Changing a nanobody against a high potential iron-sulfur protein

The target is the high potential iron-sulfur protein from Rhodanobacteraceae.

Target sequence: MRASAAGLPHLSPTDPAAQALGYVEDTAQVDQAKYPNHKPSQDCSNCNFYRGAAGAPWGPCQLFPGKDVNAKGWCSAHATRK

Starting nanobody, numbered sequentially along the chain: EVQLVESGGGLVQAGGSLRLFCAASGFTSSNYVDSWLRQAPGKRREWVALITSEGLKVYADSVKDRFTISRDNAKNTVSLQMNSLKPEDTAIYFCARLILIYDADDDDNELYWGQGTQVTVSS

The predicted pose of the binder on its target:
């Protein structure tokens, strides 16, 4: 199990940095009119910046140091992991 | 080839000011977000401020009203004016550029970092 009991604090969608990048905790909640490049298949779990453990519901992200993001979330900086 | 180089760090007494600079070279995208982050000894890296290519500026609560992020498009530099410095602001400061690139089949967003510049605030 890669997530520790103490994990990092969860990134809030109301955090100013999260708002600047359009972060939501569930990719299904993305406003498609505001983010027309969003694809429903994109979420943090398949993002190049995500550093969470496979299968963990929350994990670190390089764009939001010190915070865990929801693995099912999304932000406008999503980059598909290669 | 892209590069970010920070400068302007140094030693300053509490209450003083410093201005950091981040020189960006080799970038061709017009859609990006520039950020300053910092890492104090023994602590995790934390976000400080960002500026979008449209000019939107956002700050962490701990630096709001004391720090100002700015961009000079002619020189392709991003700066951080730091006023009313406190010992708690002591850290290595990094600039970062997030390039936002979308193509028809995949997104290609990229994150670039500088090597950092030390700021030390003595009491």
């Amino acid at each position: 199990m890669r997530a520790s009991a103490a994990g990092l604090p969860h990134l809030s969608p109301t955090d100013p940095a999260a708002q600047a990048l359009g972060y939501v905790e569930d990719t299904a909640q993305v406003d498609q009119a505001k983010y027309p490049n969003h694809k429903p298949s994109q979420d943090c779990s398949n993002c190049n910046f995500y550093r969470g453990a496979a299968g963990a519901p929350w994990g670190p992200c390089q764009l939001f140091p010190g915070k865990d993001v929801n693995a099912k979330g999304w932000c406008s900086a999503h980059a598909t992991r290669k | 080839e892209v590069q970010l180089v920070e400068s302007g760090g140094g030693l300053v007494q509490a209450g003083g000011s410093l201005r950091l600079f981040c020189a960006a070279s080799g970038f061709t995208s017009s859609n990006y977000v520039d950020s300053w982050l910092r890492q104090a000894p023994g602590k995790r890296r934390e976000w400080v401020a960002l500026i979008t290519s449209e000019g939107l500026k956002v700050y962490a609560d701990s630096v709001k009203d004391r720090f100002t992020i700015s961009r000079d498009n002619a020189k392709n530099t991003v700066s951080l004016q730091m006023n009313s410095l406190k010992p708690e602001d002591t850290a290595i400061y990094f600039c970062a550029r997030l390039i936002l690139i979308y193509d028809a089949d995949d997104d290609d967003n990229e994150l670039y970092w500088g090597q950092g510049t030390q700021v030390t605030v003595s009491s």

All structures and binding effects described here are computed predictions, and nothing has been measured.

Design 1 makes Tyr102Arg + Asp105Ser in the starting binder, the first baseline. In its CDR3 loop, Tyr102 rests against target Asn37 and hydrogen-bonds to the backbone of target Ser76, while the Asp105 backbone bonds to target Lys39. How does the pair change predicted affinity?

Result: It probably lowers it, and the baseline stays. No reliable binding arrangement emerges. Losing the tyrosine's contacts may matter, but the two changes cannot be separated.

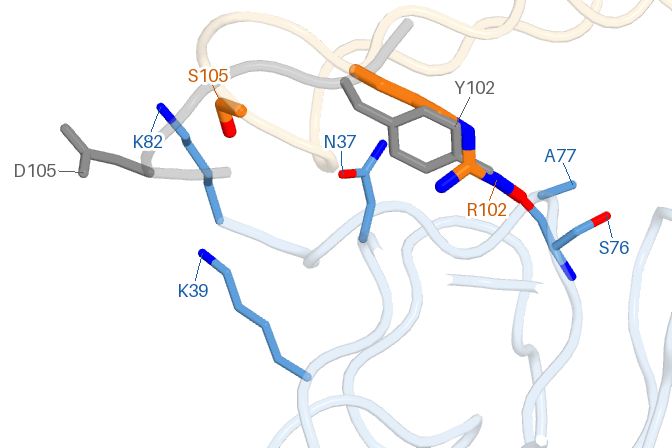
Tyr102Arg + Asp105Ser near target Asn37, Lys39 and Ser76, with old side chains gray, new ones orange and target residues blue. Only one of the repeated predictions is pictured each time, with dashes for its possible hydrogen bonds; the description keeps to bonds found in a majority of the models.

Design 2 is Val58Ala + Asn109His. Val58, in CDR2, touches target Pro16. Asn109 lies against target Ala77 and His78 and hydrogen-bonds to both backbones. What is your call: keep, cut or indifferent?

Result: Keep; predicted binding improves, and this becomes the baseline. Ala58 still meets target Pro16. His109 contacts target Phe49, Ala77, His78 and Ala79, retaining the His78 backbone bond. Elsewhere, binder Leu56 gains target Ala20, Leu98 trades target Ala77 for Leu63, and Asp107 loses its hold on target His78. The histidine ring may cover this surface better, though either change could contribute.

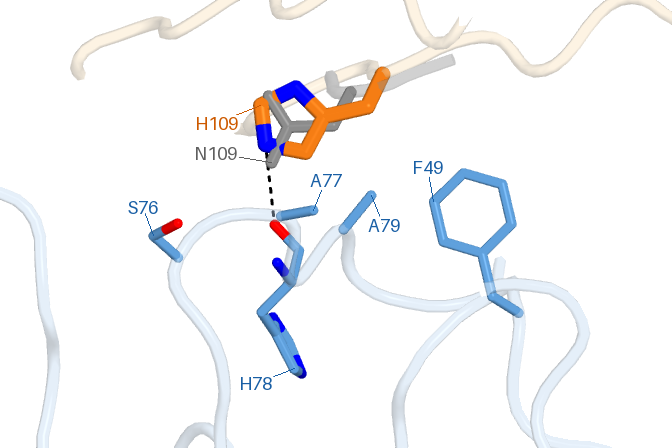
Asn109His beside target Phe49, Ala77, His78 and Ala79.

Design 3 is Tyr102Phe, removing the hydroxyl from the residue that touches target Asn37 and bonds to the target's Ser76 backbone. Does this make the binder stickier?

Result: No, it is predicted to be less sticky. Phe102 only grazes those two residues. Since the ring is preserved, the hydroxyl's hydrogen bond probably helps hold it in place.

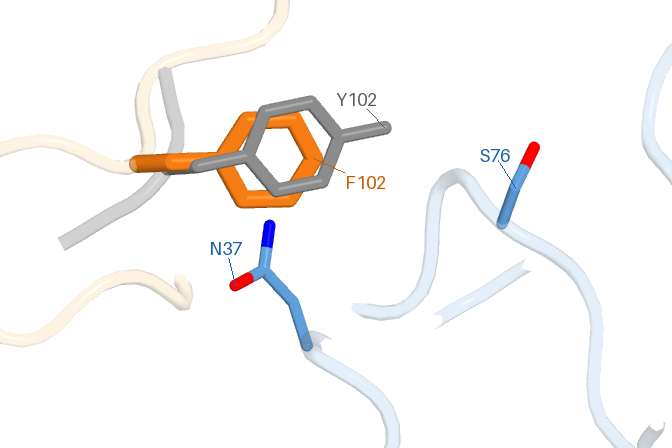
Tyr102Phe beside target Asn37 and Ser76.

Design 4 is Leu50Asp + Asp108Glu. Binder Leu50 sits against Ala17 and Ala20 on a target helix, and Asp108 forms a salt bridge with target Lys82. Is binding diminished in this variant?

Result: Yes, predicted binding is greatly diminished, and the binder's placement is uncertain. Glutamate preserves the charge at 108, so the likelier culprit is Asp50, which would face two alanine methyl groups unable to compensate its charge.

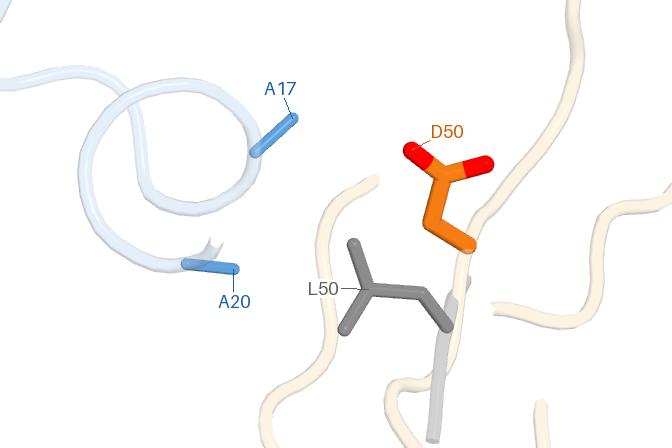
Leu50Asp with target Ala17 and Ala20.

Design 5 is Asp107Arg + Leu111Met. Asp107 lightly brushes target Gln42, His78, Ala79 and Thr80, while Leu111 leans on target Phe49 and Leu63. How does this change affinity?

Result: Predicted affinity falls sharply, with no dependable structure to inspect. Arginine reverses a charge and adds length, while methionine makes a nonpolar contact residue more flexible. Either could unsettle CDR3.

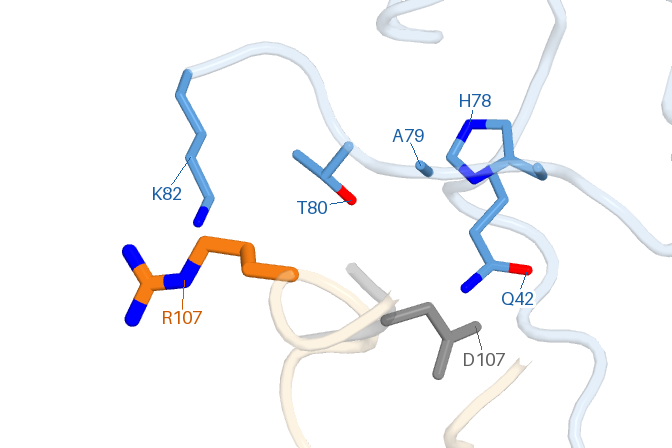
Asp107Arg near target Gln42, His78, Ala79 and Thr80.

Design 6 is Leu98Lys. Leu98, near the start of CDR3, nestles against target Phe49 and Leu63. Would you keep it, cut it or be indifferent?

Result: Cut; computed binding is far worse, and the complex cannot be placed with confidence. Lysine would bring a charge onto an oily patch, probably giving up its surrounding water without finding a polar partner.

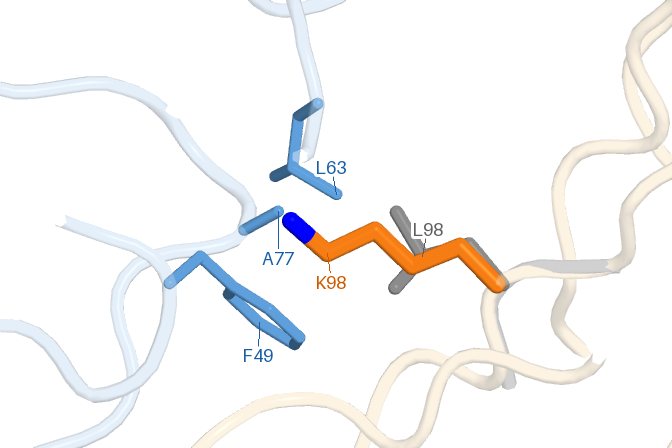
Leu98Lys laid onto the earlier design's pose, with target Phe49, Leu63 and Ala77.

Design 7 is Asp107Asn. The aspartate has only glancing contact with target Gln42, His78, Ala79 and Thr80. Does the amide make the binder stickier?

Result: Yes, it is predicted to be stickier and becomes the baseline. Asn107 hydrogen-bonds to the target's His78 backbone and rests on Ala79. Its binder neighbor Asp106 gains bonds to the side chain and backbone of target Thr80. Unlike aspartate, asparagine has a side chain that can donate a hydrogen bond, which may help seat this stretch.

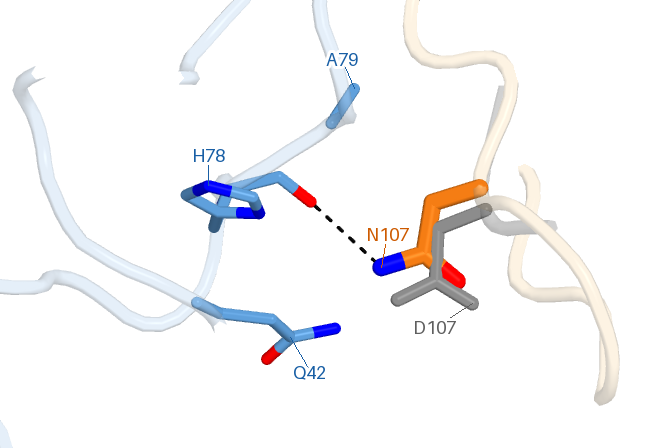
Asp107Asn beside target Gln42, His78 and Ala79.

Design 8 is Asp106Gly + Glu110Leu. Asp106 contacts and hydrogen-bonds to target Thr80 and forms a salt bridge with target Lys82. Glu110 skims target Phe49. Is binding diminished?

Result: Yes, severely, in the prediction. Gly106 hardly reaches target Thr80, and Leu110 finds no lasting contact. Binder Asn107 gains a backbone bond to target Thr80, but Leu100 leaves target Ala77. Losing aspartate's polar contacts and loosening the loop with glycine are plausible causes, although Leu110 may contribute.

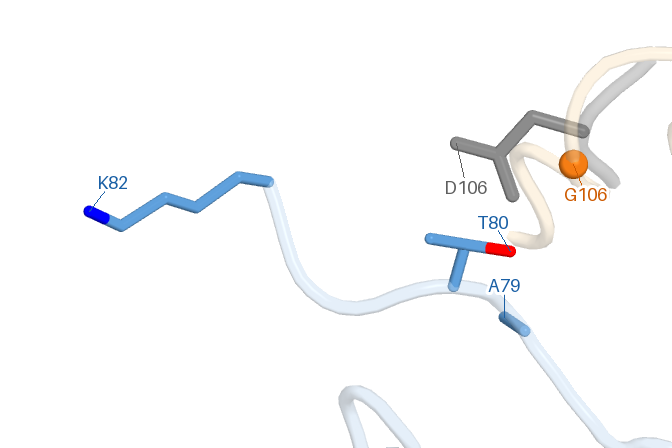
Asp106Gly near target Ala79, Thr80 and Lys82.

Design 9 is His109Asn, restoring the starting residue. His109 covers target Phe49, Ala77 and Ala79 and bonds to the target's His78 backbone. What happens to affinity?

Result: It is expected to drop steeply. Asn109 keeps these contacts and adds a bond to the target's Ala77 backbone, while binder Asp106 loses its bond to the target's Thr80 backbone. The contacts do not readily explain so large a drop, but this single change supports histidine's value in the current baseline.

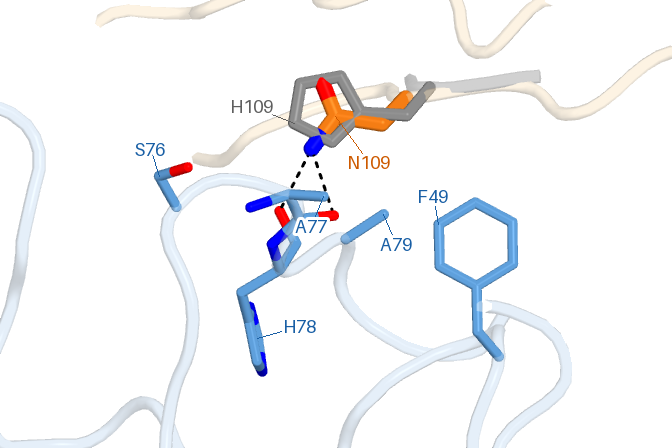
His109Asn with target Phe49, Ala77, His78 and Ala79.

Design 10 is Tyr59Lys + Leu98Thr. Tyr59 just reaches target Pro16, and Leu98 lies against target Phe49 and Leu63. Keep, cut or indifferent?

Result: Cut; predicted binding worsens greatly, and no trustworthy arrangement appears. Smaller, more polar threonine may cover the hydrophobic patch poorly, but the added lysine could also hurt.

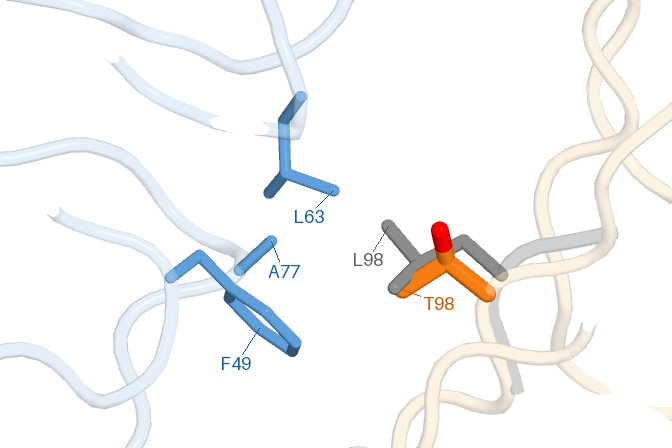
Leu98Thr near target Phe49, Leu63 and Ala77.

Design 11 is Lys57Ile + Ile101Asp. Neither Lys57 in CDR2 nor Ile101 in CDR3 touches the target consistently. Does the pair make the binder stickier?

Result: Yes, it is modelled as stickier, and both changes join the baseline. Neither new residue makes steady contact, so the interface contacts do not explain the gain. An indirect effect on loop shape or overall charge is possible.

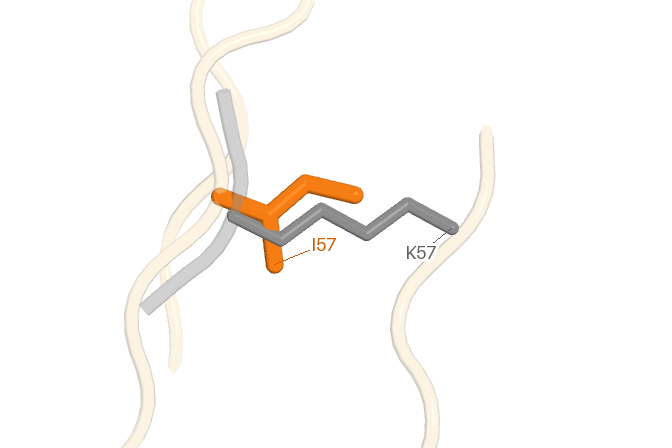
Lys57Ile, with no target residue close enough to be drawn.

Design 12 is Leu111Trp. In this baseline, Leu111 fits against target Gln62 and Leu63. Is binding diminished with tryptophan here?

Result: Yes, computed binding is much weaker, and the binding geometry is unresolved. Both residues are hydrophobic, so shape is the likely problem: the broad double ring may not fit where leucine does.

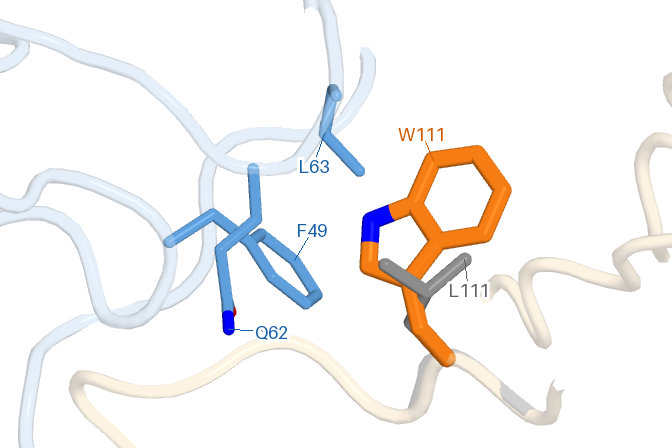
Leu111Trp laid onto the earlier design's pose, with target Phe49, Gln62 and Leu63.

Design 13 is Leu100Ile, exchanging isomers at a position that contacts target Ala77. How does this change predicted affinity?

Result: It probably lowers it a great deal. Ile100 only brushes target Ser76. Binder Tyr102 and Leu111 gain contacts with target Asn37 and Phe49, but Ala104, Asn107 and Asp108 lose their links to target Lys39, Ala79 and Lys82, respectively. Isoleucine branches closer to the backbone, which may shift the rest of CDR3.

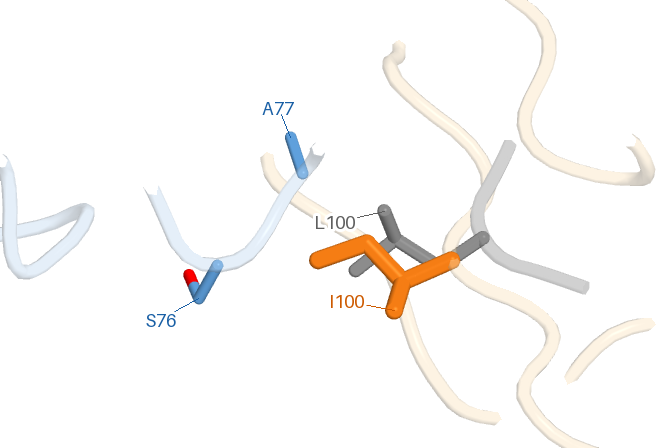
Leu100Ile beside target Ser76 and Ala77.

Design 14 is Leu98Val + His109Pro. Leu98 meets target Phe49 and Leu63. His109 contacts target Phe49, Ala77 and Ala79 and bonds to the His78 backbone. Is this one to keep, cut or treat as neutral?

Result: Cut; modelled binding is far worse. Val98 touches target Phe49 and Ala77, and Leu111 gains target Phe49, but Pro109 has no stable contact. The binder's hydrogen bonds to target Ser76 and Lys39 also disappear. Proline's constrained backbone may distort the loop, with the shorter valine possibly adding to the loss.

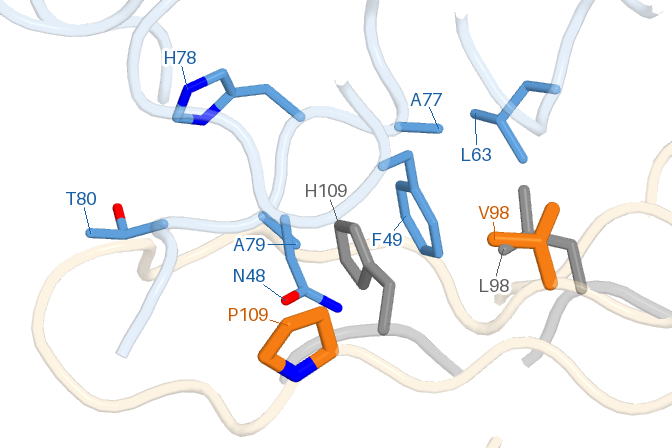
Leu98Val + His109Pro near target Phe49, Leu63, Ala77, His78 and Ala79.

Design 15 is Leu56Trp + Glu110Tyr. Leu56 rests on target Ala20, and Glu110 grazes target Phe49. Do these aromatic residues make the binder stickier?

Result: No, it is expected to be less sticky. Each new residue makes much the same contact as the old, and binder Asp106 loses a hydrogen bond to target Thr80. The larger rings apparently find no extra surface to grip.

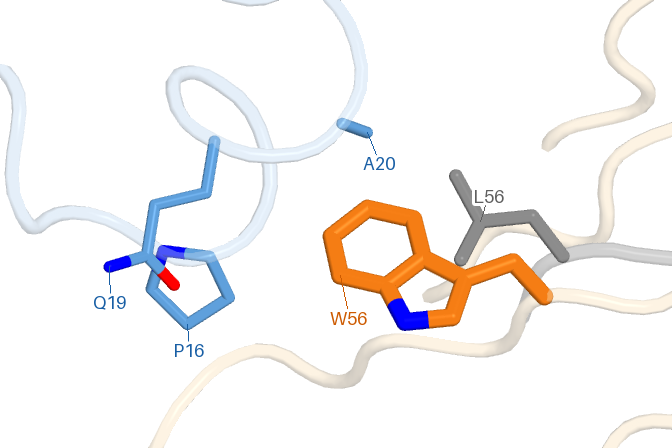
Leu56Trp beside target Pro16, Gln19 and Ala20.

Design 16 is Leu56Asp + Asn107Arg. Leu56 touches target Ala20, while Asn107 bonds to the target's His78 backbone and lies against Ala79. Is binding diminished?

Result: Yes, predicted binding falls a long way, leaving no convincing placement. Aspartate would put charge against a nonpolar spot, and arginine may be too long to reproduce asparagine's bond. Their shares of the loss are unknown.

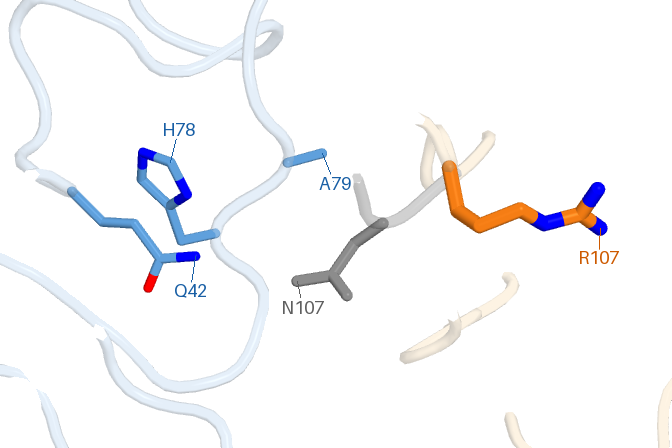
Asn107Arg near target Gln42, His78 and Ala79.

Design 17 is Ala58Leu + Leu98Asp. Ala58 contacts target Pro16, and Leu98 contacts target Phe49 and Leu63. Which way does affinity move?

Result: Computed affinity drops heavily, and the structure is too uncertain to assign contacts. Charge at 98 is a likely cause, echoing Leu98Lys, though Leu58 might also crowd the target helix.

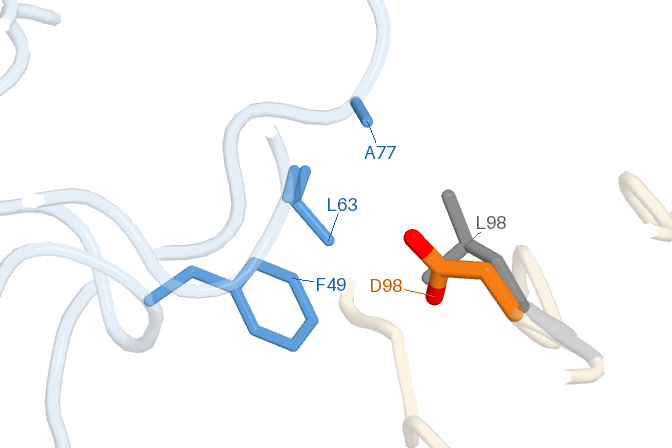
Leu98Asp laid onto the earlier design's pose, with target Phe49, Leu63 and Ala77.

Design 18 is Leu100Ile + Tyr102Phe. Leu100 sits on target Ala77, and Tyr102 bonds to the target's Ser76 backbone. Your call: keep, cut or indifferent?

Result: Cut; predicted binding is much worse. Ile100 retains target Ala77 this time, and Phe102 touches target Asn37 but lacks the hydrogen bond. Binder Ala104 and Asn107 again lose target Lys39 and Ala79, consistent with isoleucine disturbing the loop. Each change is unfavorable alone, and neither rescues the other.

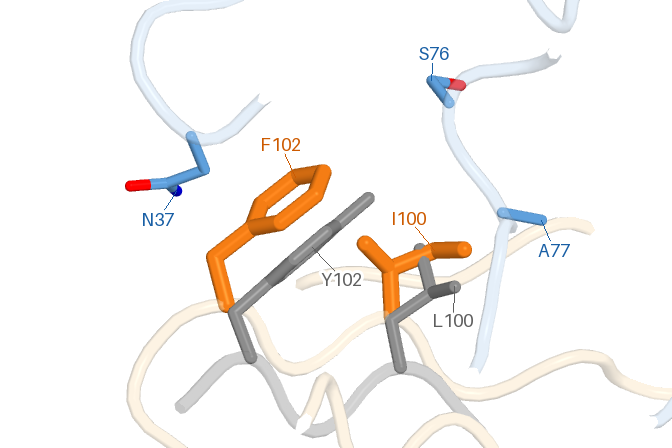
Leu100Ile + Tyr102Phe with target Asn37, Ser76 and Ala77.

Design 19 is Leu50Met + Asn107Leu. Leu50 covers target Ala17 and Ala20, and Asn107 engages the target's His78 backbone and Ala79. Is the binder stickier with this pair?

Result: No, it is predicted to be far less sticky. Met50 keeps both alanine contacts, but Leu107 merely skims target Thr80 and Lys82. Binder Trp47 and Leu111 gain target Pro65 and Phe49, while the bonds to target Lys39 and the salt bridge to target Lys82 vanish. Leucine's inability to replace the amide's hydrogen bond is the likelier cause, though methionine cannot be excluded.

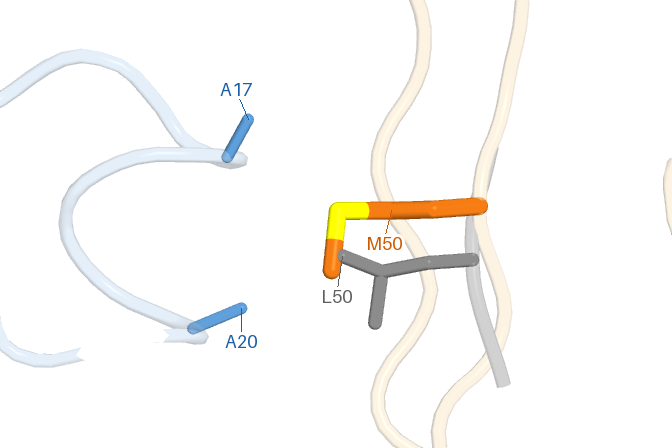
Leu50Met beside target Ala17 and Ala20.

The best overall is design 11, carrying Lys57Ile + Val58Ala + Ile101Asp + Asp107Asn + Asn109His. It is predicted to bind far better than the starting nanobody, with a confidently modelled interface.

Its sequence: EVQLVESGGGLVQAGGSLRLFCAASGFTSSNYVDSWLRQAPGKRREWVALITSEGLIAYADSVKDRFTISRDNAKNTVSLQMNSLKPEDTAIYFCARLILDYDADDNDHELYWGQGTQVTVSS

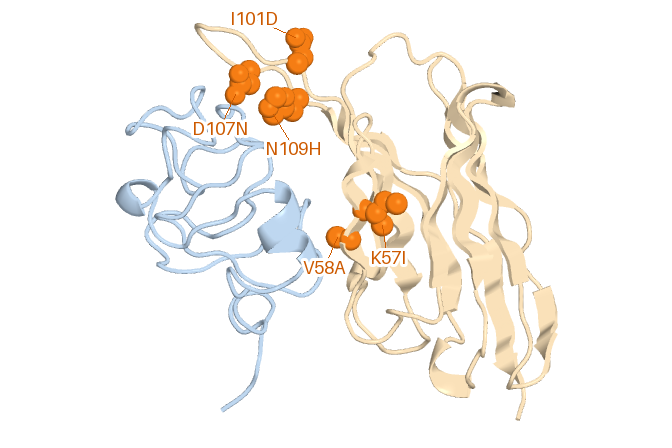
The whole final complex, with the target pale blue, the binder pale orange and side chains that differ from the start as orange spheres.

For this target, the predictions favor moderately sized nonpolar side chains on its oily surfaces: binder Leu98 on target Phe49 and Leu63, Leu111 on target Gln62 and Leu63, and Leu100 on target Ala77. Binder Trp47, Leu50, Leu56 and Ala58 cover the target helix at Pro16, Ala17 and Ala20, although no single change tests them individually.

They also favor well-placed polar groups along CDR3: the Tyr102 hydroxyl for the target's Ser76 backbone, and a neutral amide at 107 and histidine at 109 for its His78 backbone. Binder Asp106 and Asp108 engage target Thr80 and Lys82, while the backbone at 104 and 105 holds target Lys39. Ile57 and Asp101 are favored as a pair, for reasons the contacts leave open.

Single changes argue against lysine at 98, tryptophan's bulk at 111, isoleucine's branching at 100 and removal of the hydroxyl at 102. More tentatively, paired changes disfavor acidic residues at 50, 56 or 98, arginine or leucine at 107, glycine at 106 and proline at 109.